# Substitutions in a minibinder against a Bacillus YopX domain protein

The target was the YopX protein domain-containing protein from Bacillus.

Target sequence: MNQPKFRGFSLETNSWHYGYGWKVSDDKALLYTNSTPIECELGSMGQYTGINDKNSKEAYNGDLFYWRGELRKVVFREDKGAFMAVKVKGYQSYFYLNDLADRFEIIGNNTENHDLPKEISNLTN

Starting binder sequence: MTEEEKIEKVKEEARELIKEMFKNGKSTEEEIDKKIEKIVKEIPIFKEYKDVFSDTMWQEYLA

In silico complex, binder last:
Amino acid sequence: MNQPKFRGFSLETNSWHYGYGWKVSDDKALLYTNSTPIECELGSMGQYTGINDKNSKEAYNGDLFYWRGELRKVVFREDKGAFMAVKVKGYQSYFYLNDLADRFEIIGNNTENHDLPKEISNLTN
Amino acid sequence: MTEEEKIEKVKEEARELIKEMFKNGKSTEEEIDKKIEKIVKEIPIFKEYKDVFSDTMWQEYLA
Repeated sequence: MNQPKFRGFSLETNSWHYGYGWKVSDDKALLYTNSTPIECELGSMGQYTGINDKNSKEAYNGDLFYWRGELRKVVFREDKGAFMAVKVKGYQSYFYLNDLADRFEIIGNNTENHDLPKEISNLTN
Repeated sequence: MTEEEKIEKVKEEARELIKEMFKNGKSTEEEIDKKIEKIVKEIPIFKEYKDVFSDTMWQEYLA
């Protein structure tokens, strides 16, 4: 069984932090680490999926990658009970992330690269 | 045909094509990409709905 891992982005340190759990506190997230809790941006919080990219980088909820020419985002689909790779734009389509294990390369995430999906969603077919 | 009907037709054709490609053994990933490229170049409805066609082919391949 994988040990739970979570990440959150801290504006105070301008960096990612990794912990074993978190809770909402006001309009922020309080990430529990092996040291003092870290206040993180609520929209940056993500769970390790248990799946790695082709470079053995751990994929988290909110990560971005291209696969077969389309930008895709790692999301948890409650109706499927699974992490999925969904297209950021165009026809709504998804793959189970596990089917793509070791076949993709993480290029960013929806916290640091939030402008990337918007720029690409402005279609120039 | 409605947009939804066109999409469903493209999905069904993709599923049938994958079944045909697998009759003599599982195709390689390169063969899947090349087949998609050929079909979308030759047939307008698959070009118009390339992303539906491509994703359905890959969903079936990876299943």

Every structure and outcome below reflects a computed view of the interface, and none was measured in an experiment.

## Round 1: D33->Y

Carrying D33->Y, the complex was predicted to be far less stable than with the starting design. In binder helix 2, D33 had rested against target R68 and formed a salt bridge with it. The tyrosine variant could not be placed reliably, possibly because a neutral ring cannot replace that charge pairing. D33 was kept.

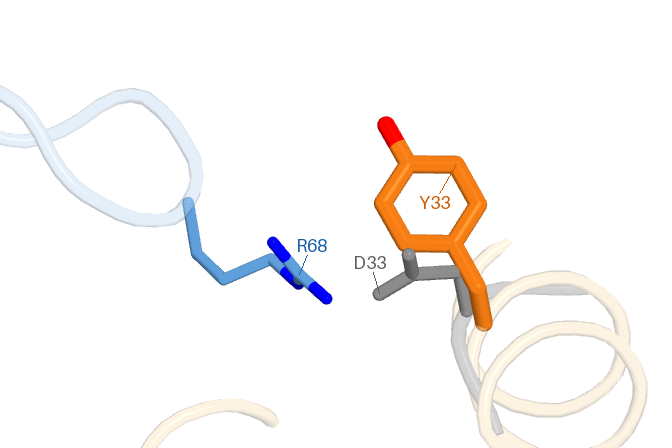
D33->Y overlaid on the earlier pose near target R68, with the old side chain in gray, the new one in orange and the target in blue. The close-ups each come from a single predicted structure, whose polar contacts are dashed; the text counts only contacts that most of the models share.

## Round 2: Q59->H

The Q59->H variant was predicted to gain affinity and became the best design so far. Like glutamine, histidine at this helix 4 position hydrogen-bonded to the backbone of target Y94 and lay against target F95. Elsewhere, binder D51 lost its hydrogen bond to the target Y91 backbone, and binder D55 lost its salt bridge to target K87 and its packing with S93. A flat ring may suit F95 better, but the contacts did not explain the gain.

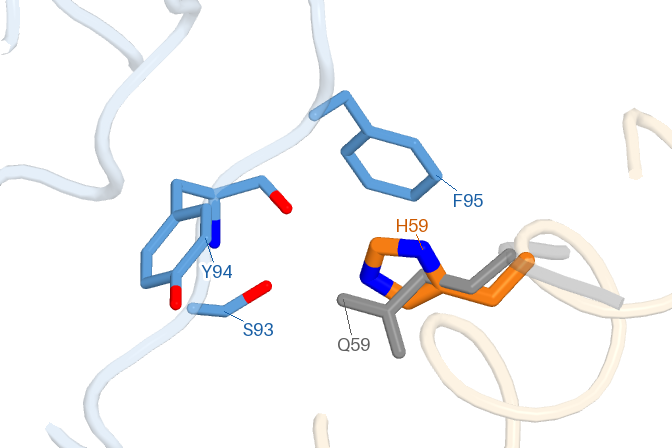
Q59->H beside target S93, Y94 and F95.

## Round 3: K11->Y/D33->Y

The K11->Y/D33->Y mutant looked like a large step backward in the prediction. K11, in binder helix 1, had touched target Y91 and hydrogen-bonded to it, while D33 had paired with target R68. No dependable binding mode emerged, and both substitutions were dropped. D33->Y had already done badly alone, so the effect of K11->Y remained unknown.

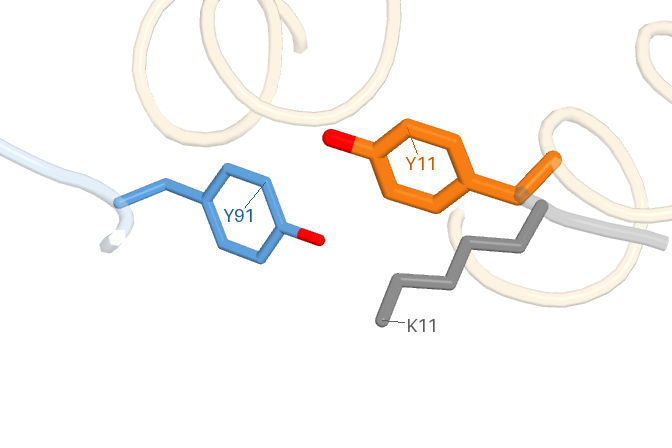
K11->Y overlaid on the earlier pose, next to target Y91.

## Round 4: I7->V/D55->N

With I7->V/D55->N, the modelled complex appeared much less stable than with the best design so far. Binder I7, in helix 1, had only grazed target Y91. Binder D55, in helix 4, had formed a salt bridge with target R72, hydrogen-bonded to S93 and leaned on F95. Losing its charge seemed the likelier cause of the variant's uncertain placement, although the substitutions were not separated. Neither was kept.

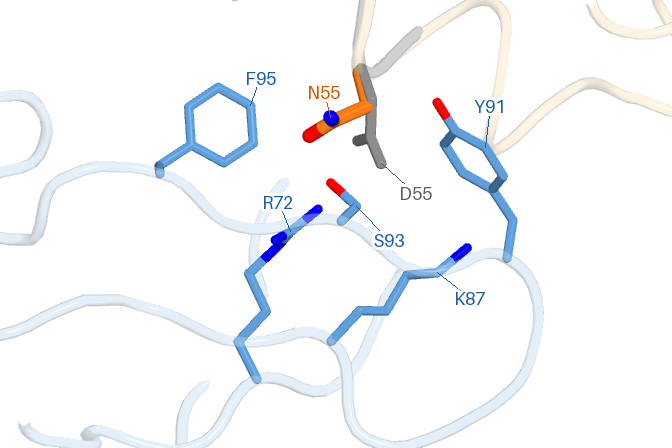
D55->N overlaid on the earlier pose, among target R72, K87, Y91, S93 and F95.

## Round 5: W58->Y

The W58->Y variant was expected to lose affinity and was set aside. Binder W58, in helix 4, had nestled against target W67, R68 and F95. Tyrosine kept these neighbours and added a hydrogen bond to R68. Binder S54 also gained a hydrogen bond to R68, and binder D55 regained its salt bridge to target K87, while binder D33 stopped packing against R68. The polar gains apparently did not make up for the broad indole surface.

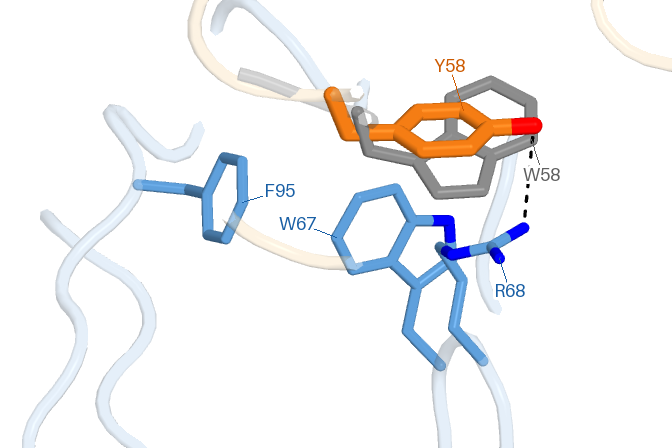
W58->Y with target W67, R68 and F95.

## Round 6: D51->F

The D51->F mutant came out of the calculation as a major setback. Binder D51, in helix 4, had formed a salt bridge with target K87. With phenylalanine, the binder had no trustworthy position on the target, perhaps because a bulky hydrocarbon ring offers a poor substitute for a carboxylate beside lysine. D51 stayed.

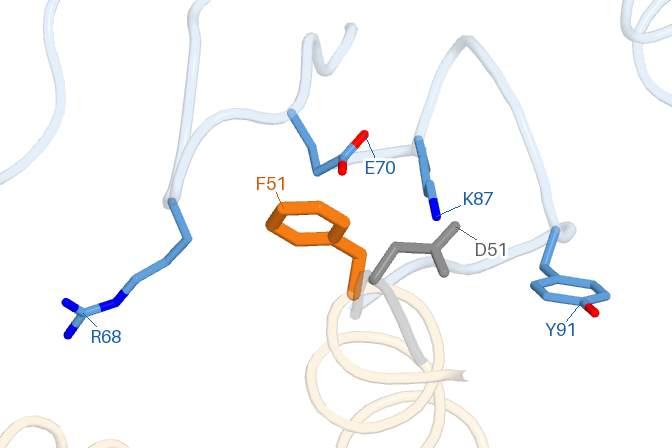
D51->F near target R68, E70, K87 and Y91.

## Round 7: D55->Y

Carrying D55->Y, the complex appeared far less stable in the prediction, and its arrangement was uncertain. Aspartate had linked the binder to target R72, S93 and F95. Tyrosine can hydrogen-bond, but it lacks the charge for R72 and probably needed more room than the site allowed. It was rejected.

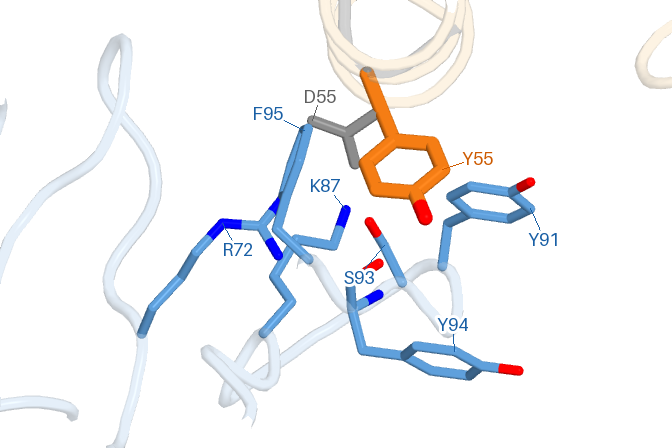
D55->Y overlaid on the earlier pose, with target residues including R72, S93 and F95.

## Round 8: D55->E

The D55->E variant was predicted to lose much of its affinity and was discarded. Glutamate preserved the negative charge, yet no convincing complex formed. Its extra methylene may have carried the carboxylate beyond the spot where aspartate met both target R72 and S93. This binder position therefore seemed to depend on length as well as charge.

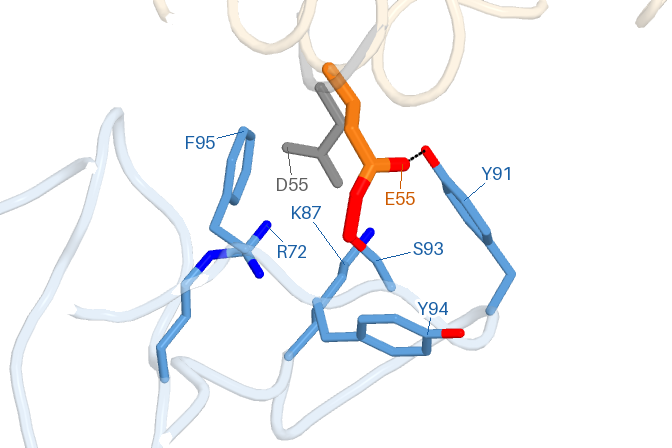
D55->E among target R72, K87, Y91, S93, Y94 and F95.

## Round 9: D51->L

As modelled, the D51->L mutant looked much worse than the best design so far. Leucine removed the binder carboxylate that had paired with target K87, and the docking became unreliable. Together with the phenylalanine result, this suggested that hydrophobic side chains, aromatic or aliphatic, were ill suited here. D51 was retained.

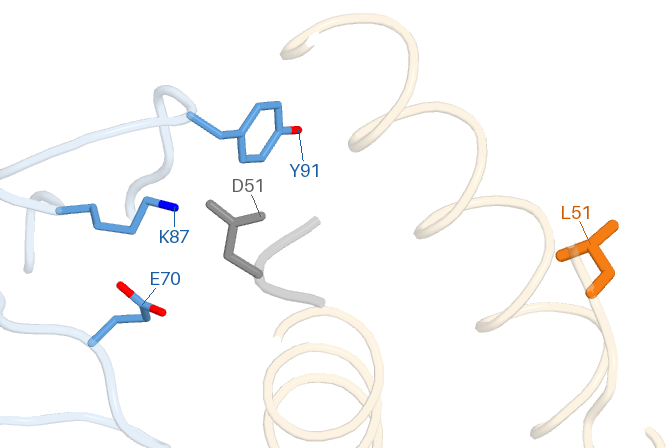
D51->L overlaid on the earlier pose, near target E70, K87 and Y91.

## Round 10: D33->E/D55->E

With D33->E/D55->E, the computed complex appeared far less stable, and the pair was dropped. Binder D33 had paired with target R68, and binder D55 with target R72. Lengthening both acids left no well-defined binding mode. D55->E alone had been enough for such a loss, so whether position 33 tolerated glutamate stayed open.

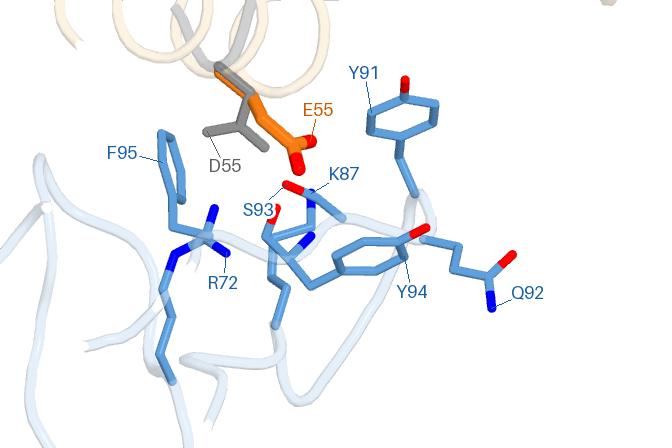
D55->E overlaid on the earlier pose, with target residues including R72, K87, S93 and F95.

## Round 11: F53->L

The F53->L variant was predicted to gain a great deal of affinity and became the best design so far, with H59 carried along. Neither phenylalanine nor leucine at this helix 4 position made lasting contact with the target. Nearby binder D51, however, now packed against target K87 and hydrogen-bonded through its backbone to target Y91, while also approaching the like charge of target E70. The benefit was presumably indirect, with the smaller side chain perhaps letting the helix settle differently.

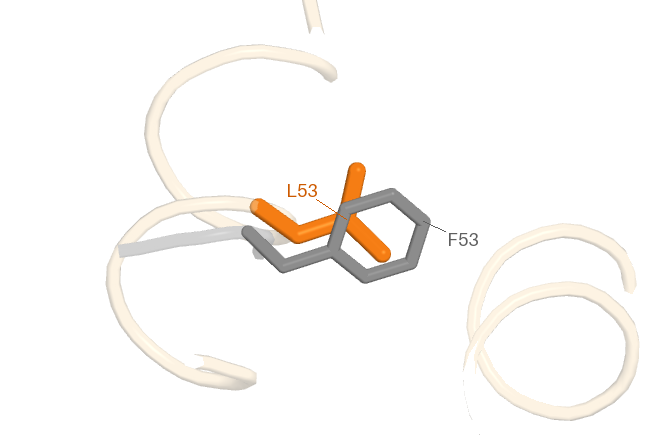
F53->L, with no target residue close enough to be drawn.

## Round 12: W58->Y

On the L53 background, the W58->Y mutant looked like a step backward in the prediction. Tyrosine again touched target W67, R68 and F95 and added a hydrogen bond to R68. Packing was lost between binder E29 and target R103, and between binder D33 and target R68. The same outcome on both backgrounds supported a preference for the larger ring system, and W58 stayed.

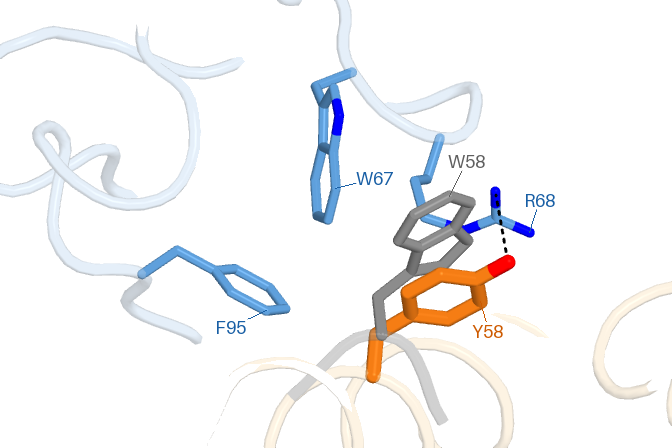
W58->Y beside target W67, R68 and F95.

## Round 13: E29->Q

Carrying E29->Q, the complex was computed to be far less stable than with the best design so far. E29, in binder helix 2, had lain against target R103 in a salt bridge. Glutamine has nearly the same shape but is neutral, so the loss of a reliable placement pointed to the charge as the important feature. E29 was kept.

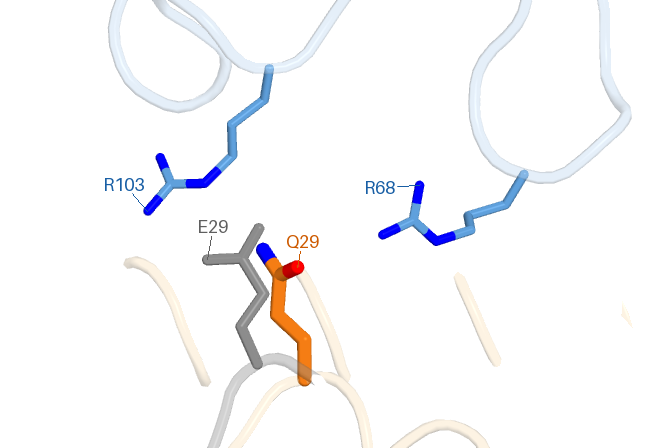
E29->Q overlaid on the earlier pose, near target R68 and R103.

## Round 14: D55->F/L62->I

The D55->F/L62->I variant was expected to lose affinity heavily and was not carried forward. Binder D55 had held a salt bridge to target R72, hydrogen bonds to Y91 and S93, and packing with Y91 and F95. Binder L62, further along helix 4, had touched target F95. The variant found no credible fit. Phenylalanine can make none of those polar bonds, which could account for the result, but the share of L62->I was unresolved.

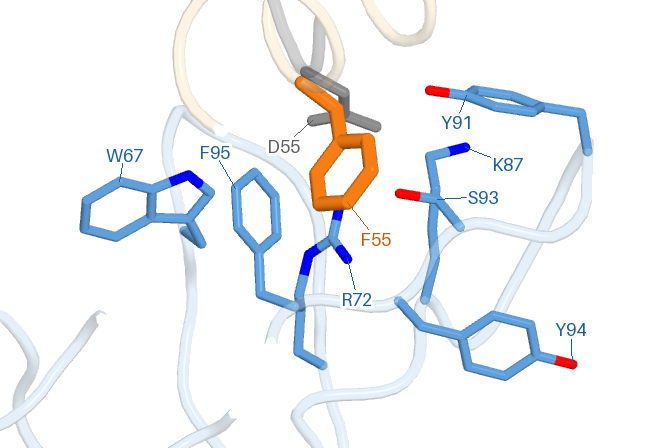
D55->F overlaid on the earlier pose, with target residues including R72, Y91, S93 and F95.

## Round 15: I36->V/L62->F

The I36->V/L62->F mutant looked like an improvement in the calculation, and both substitutions entered the best design so far. Position 36, in binder helix 2, had no persistent target contact with either side chain. At binder position 62, leucine had reached only target F95, whereas phenylalanine also touched D99 and L100. That wider packing was a plausible explanation, but neither substitution was tried alone, and an indirect effect of V36 remained possible.

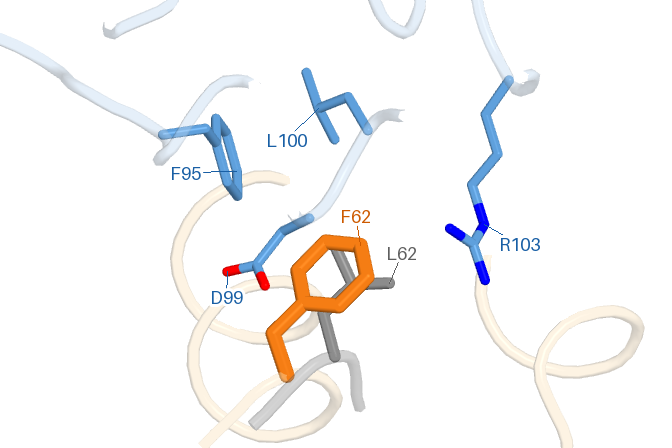
L62->F with target F95, D99, L100 and R103.

## Round 16: D51->S

With D51->S, the modelled complex appeared less stable, so aspartate was retained. Serine still touched target E70 and kept the backbone hydrogen bond to target Y91, and binder V52 gained its own backbone bond to Y91. Gone were the salt bridge to target K87 and the packing with K87 and Y91. These losses seemed to outweigh any relief from repulsion by E70, although the setback was milder than the hydrophobic replacements had caused on an earlier background.

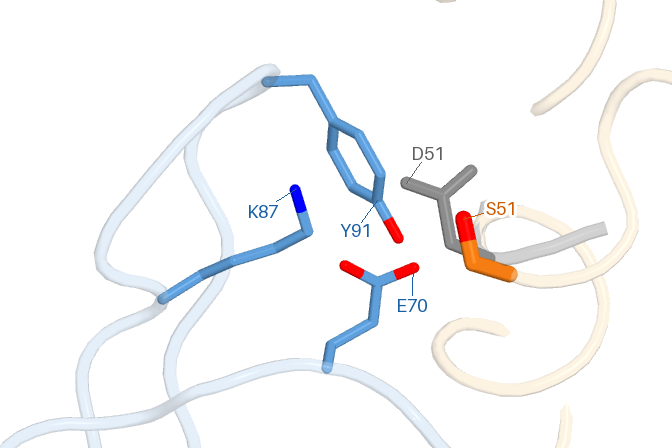
D51->S near target E70, K87 and Y91.

## Round 17: F62->Y

The F62->Y variant was predicted to suffer a large drop in affinity and was dropped. Binder F62 had sat against target F95, D99 and L100, and adding just a hydroxyl left the binding mode uncertain. The polar tip may have been crowded or costly to bury, though no dependable contacts were available to show this.

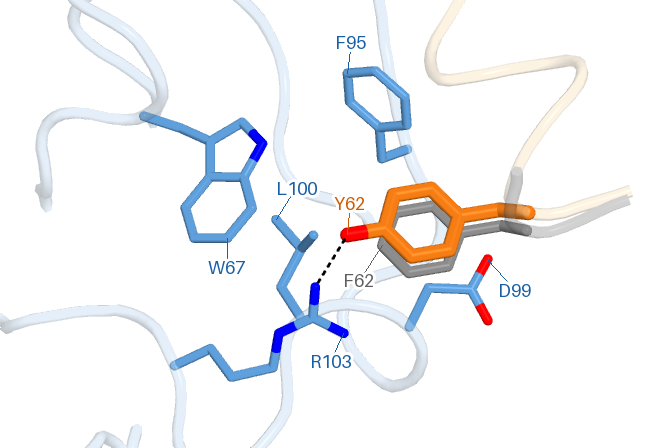
F62->Y among target W67, F95, D99, L100 and R103.

## Round 18: F62->R

In the prediction, the F62->R mutant looked like a sharp decline. Arginine might in principle have paired with target D99, but the binder could not be positioned with any certainty. A flexible, charged chain was probably a poor match for target F95 and L100, where the phenyl ring had rested. F62 stayed.

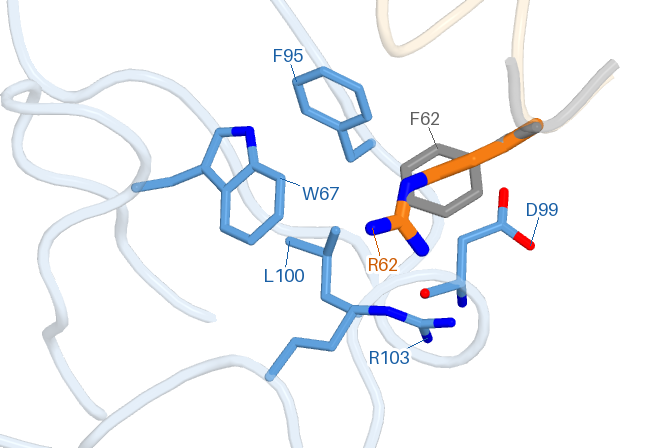
F62->R overlaid on the earlier pose, with target W67, F95, D99, L100 and R103.

## Round 19: F62->N

Carrying F62->N, the complex was predicted to be far less stable, and the substitution was rejected. Asparagine still touched target D99 and made a hydrogen bond to target R103, while binder E29 gained a salt bridge to target R68. Contact with target F95 and L100 disappeared from this position, suggesting that new polar bonds could not replace the nonpolar packing.

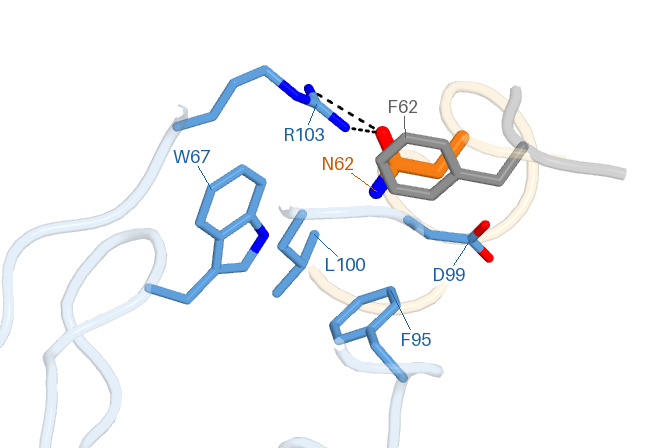
F62->N beside target W67, F95, D99, L100 and R103.

## The best design overall

The best design came from round 15 and carried I36->V/F53->L/Q59->H/L62->F. It was predicted to bind far better than the starting design, and its interface was modelled with confidence.

Final binder sequence: MTEEEKIEKVKEEARELIKEMFKNGKSTEEEIDKKVEKIVKEIPIFKEYKDVLSDTMWHEYFA

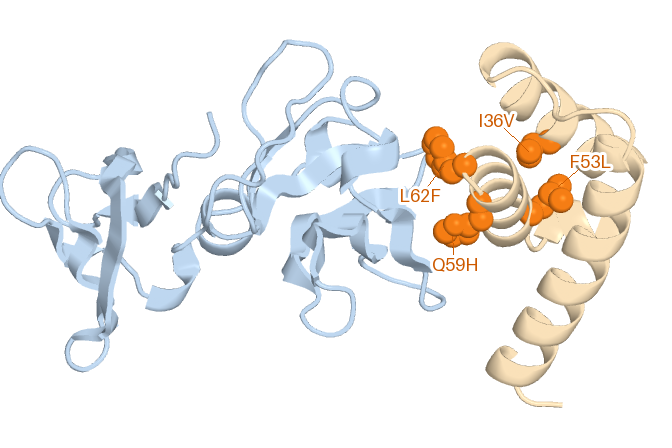
The whole final complex, with the target in pale blue, the binder in pale orange and the side chains that differ from the start as orange spheres.

## What this target wants from a binder

The predictions favored acidic binder residues facing the target's basic ones: E29 with R103, D33 with R68, D51 with K87 and D55 with R72. Position 55, which also hydrogen-bonded to target Y91 and S93, appeared to need aspartate specifically, since even glutamate fared badly.

Around target F95, they favored rings on the binder. Tryptophan at 58 also covered target W67 and R68, histidine at 59 hydrogen-bonded to the target Y94 backbone, and phenylalanine at 62 reached target D99 and L100. Binder I7, K11 and V52 packed against target Y91, but their individual preferences were not established. Away from direct contact, leucine was strongly favored over phenylalanine at binder position 53.

The changes to avoid, according to the predictions, were neutralizing the interface acids, putting bulky hydrophobic groups at 51 or 55, shrinking W58 to tyrosine, and placing polar or charged groups at 62. At 58 and 62, an added hydrogen bond did not appear to repay the loss of nonpolar surface.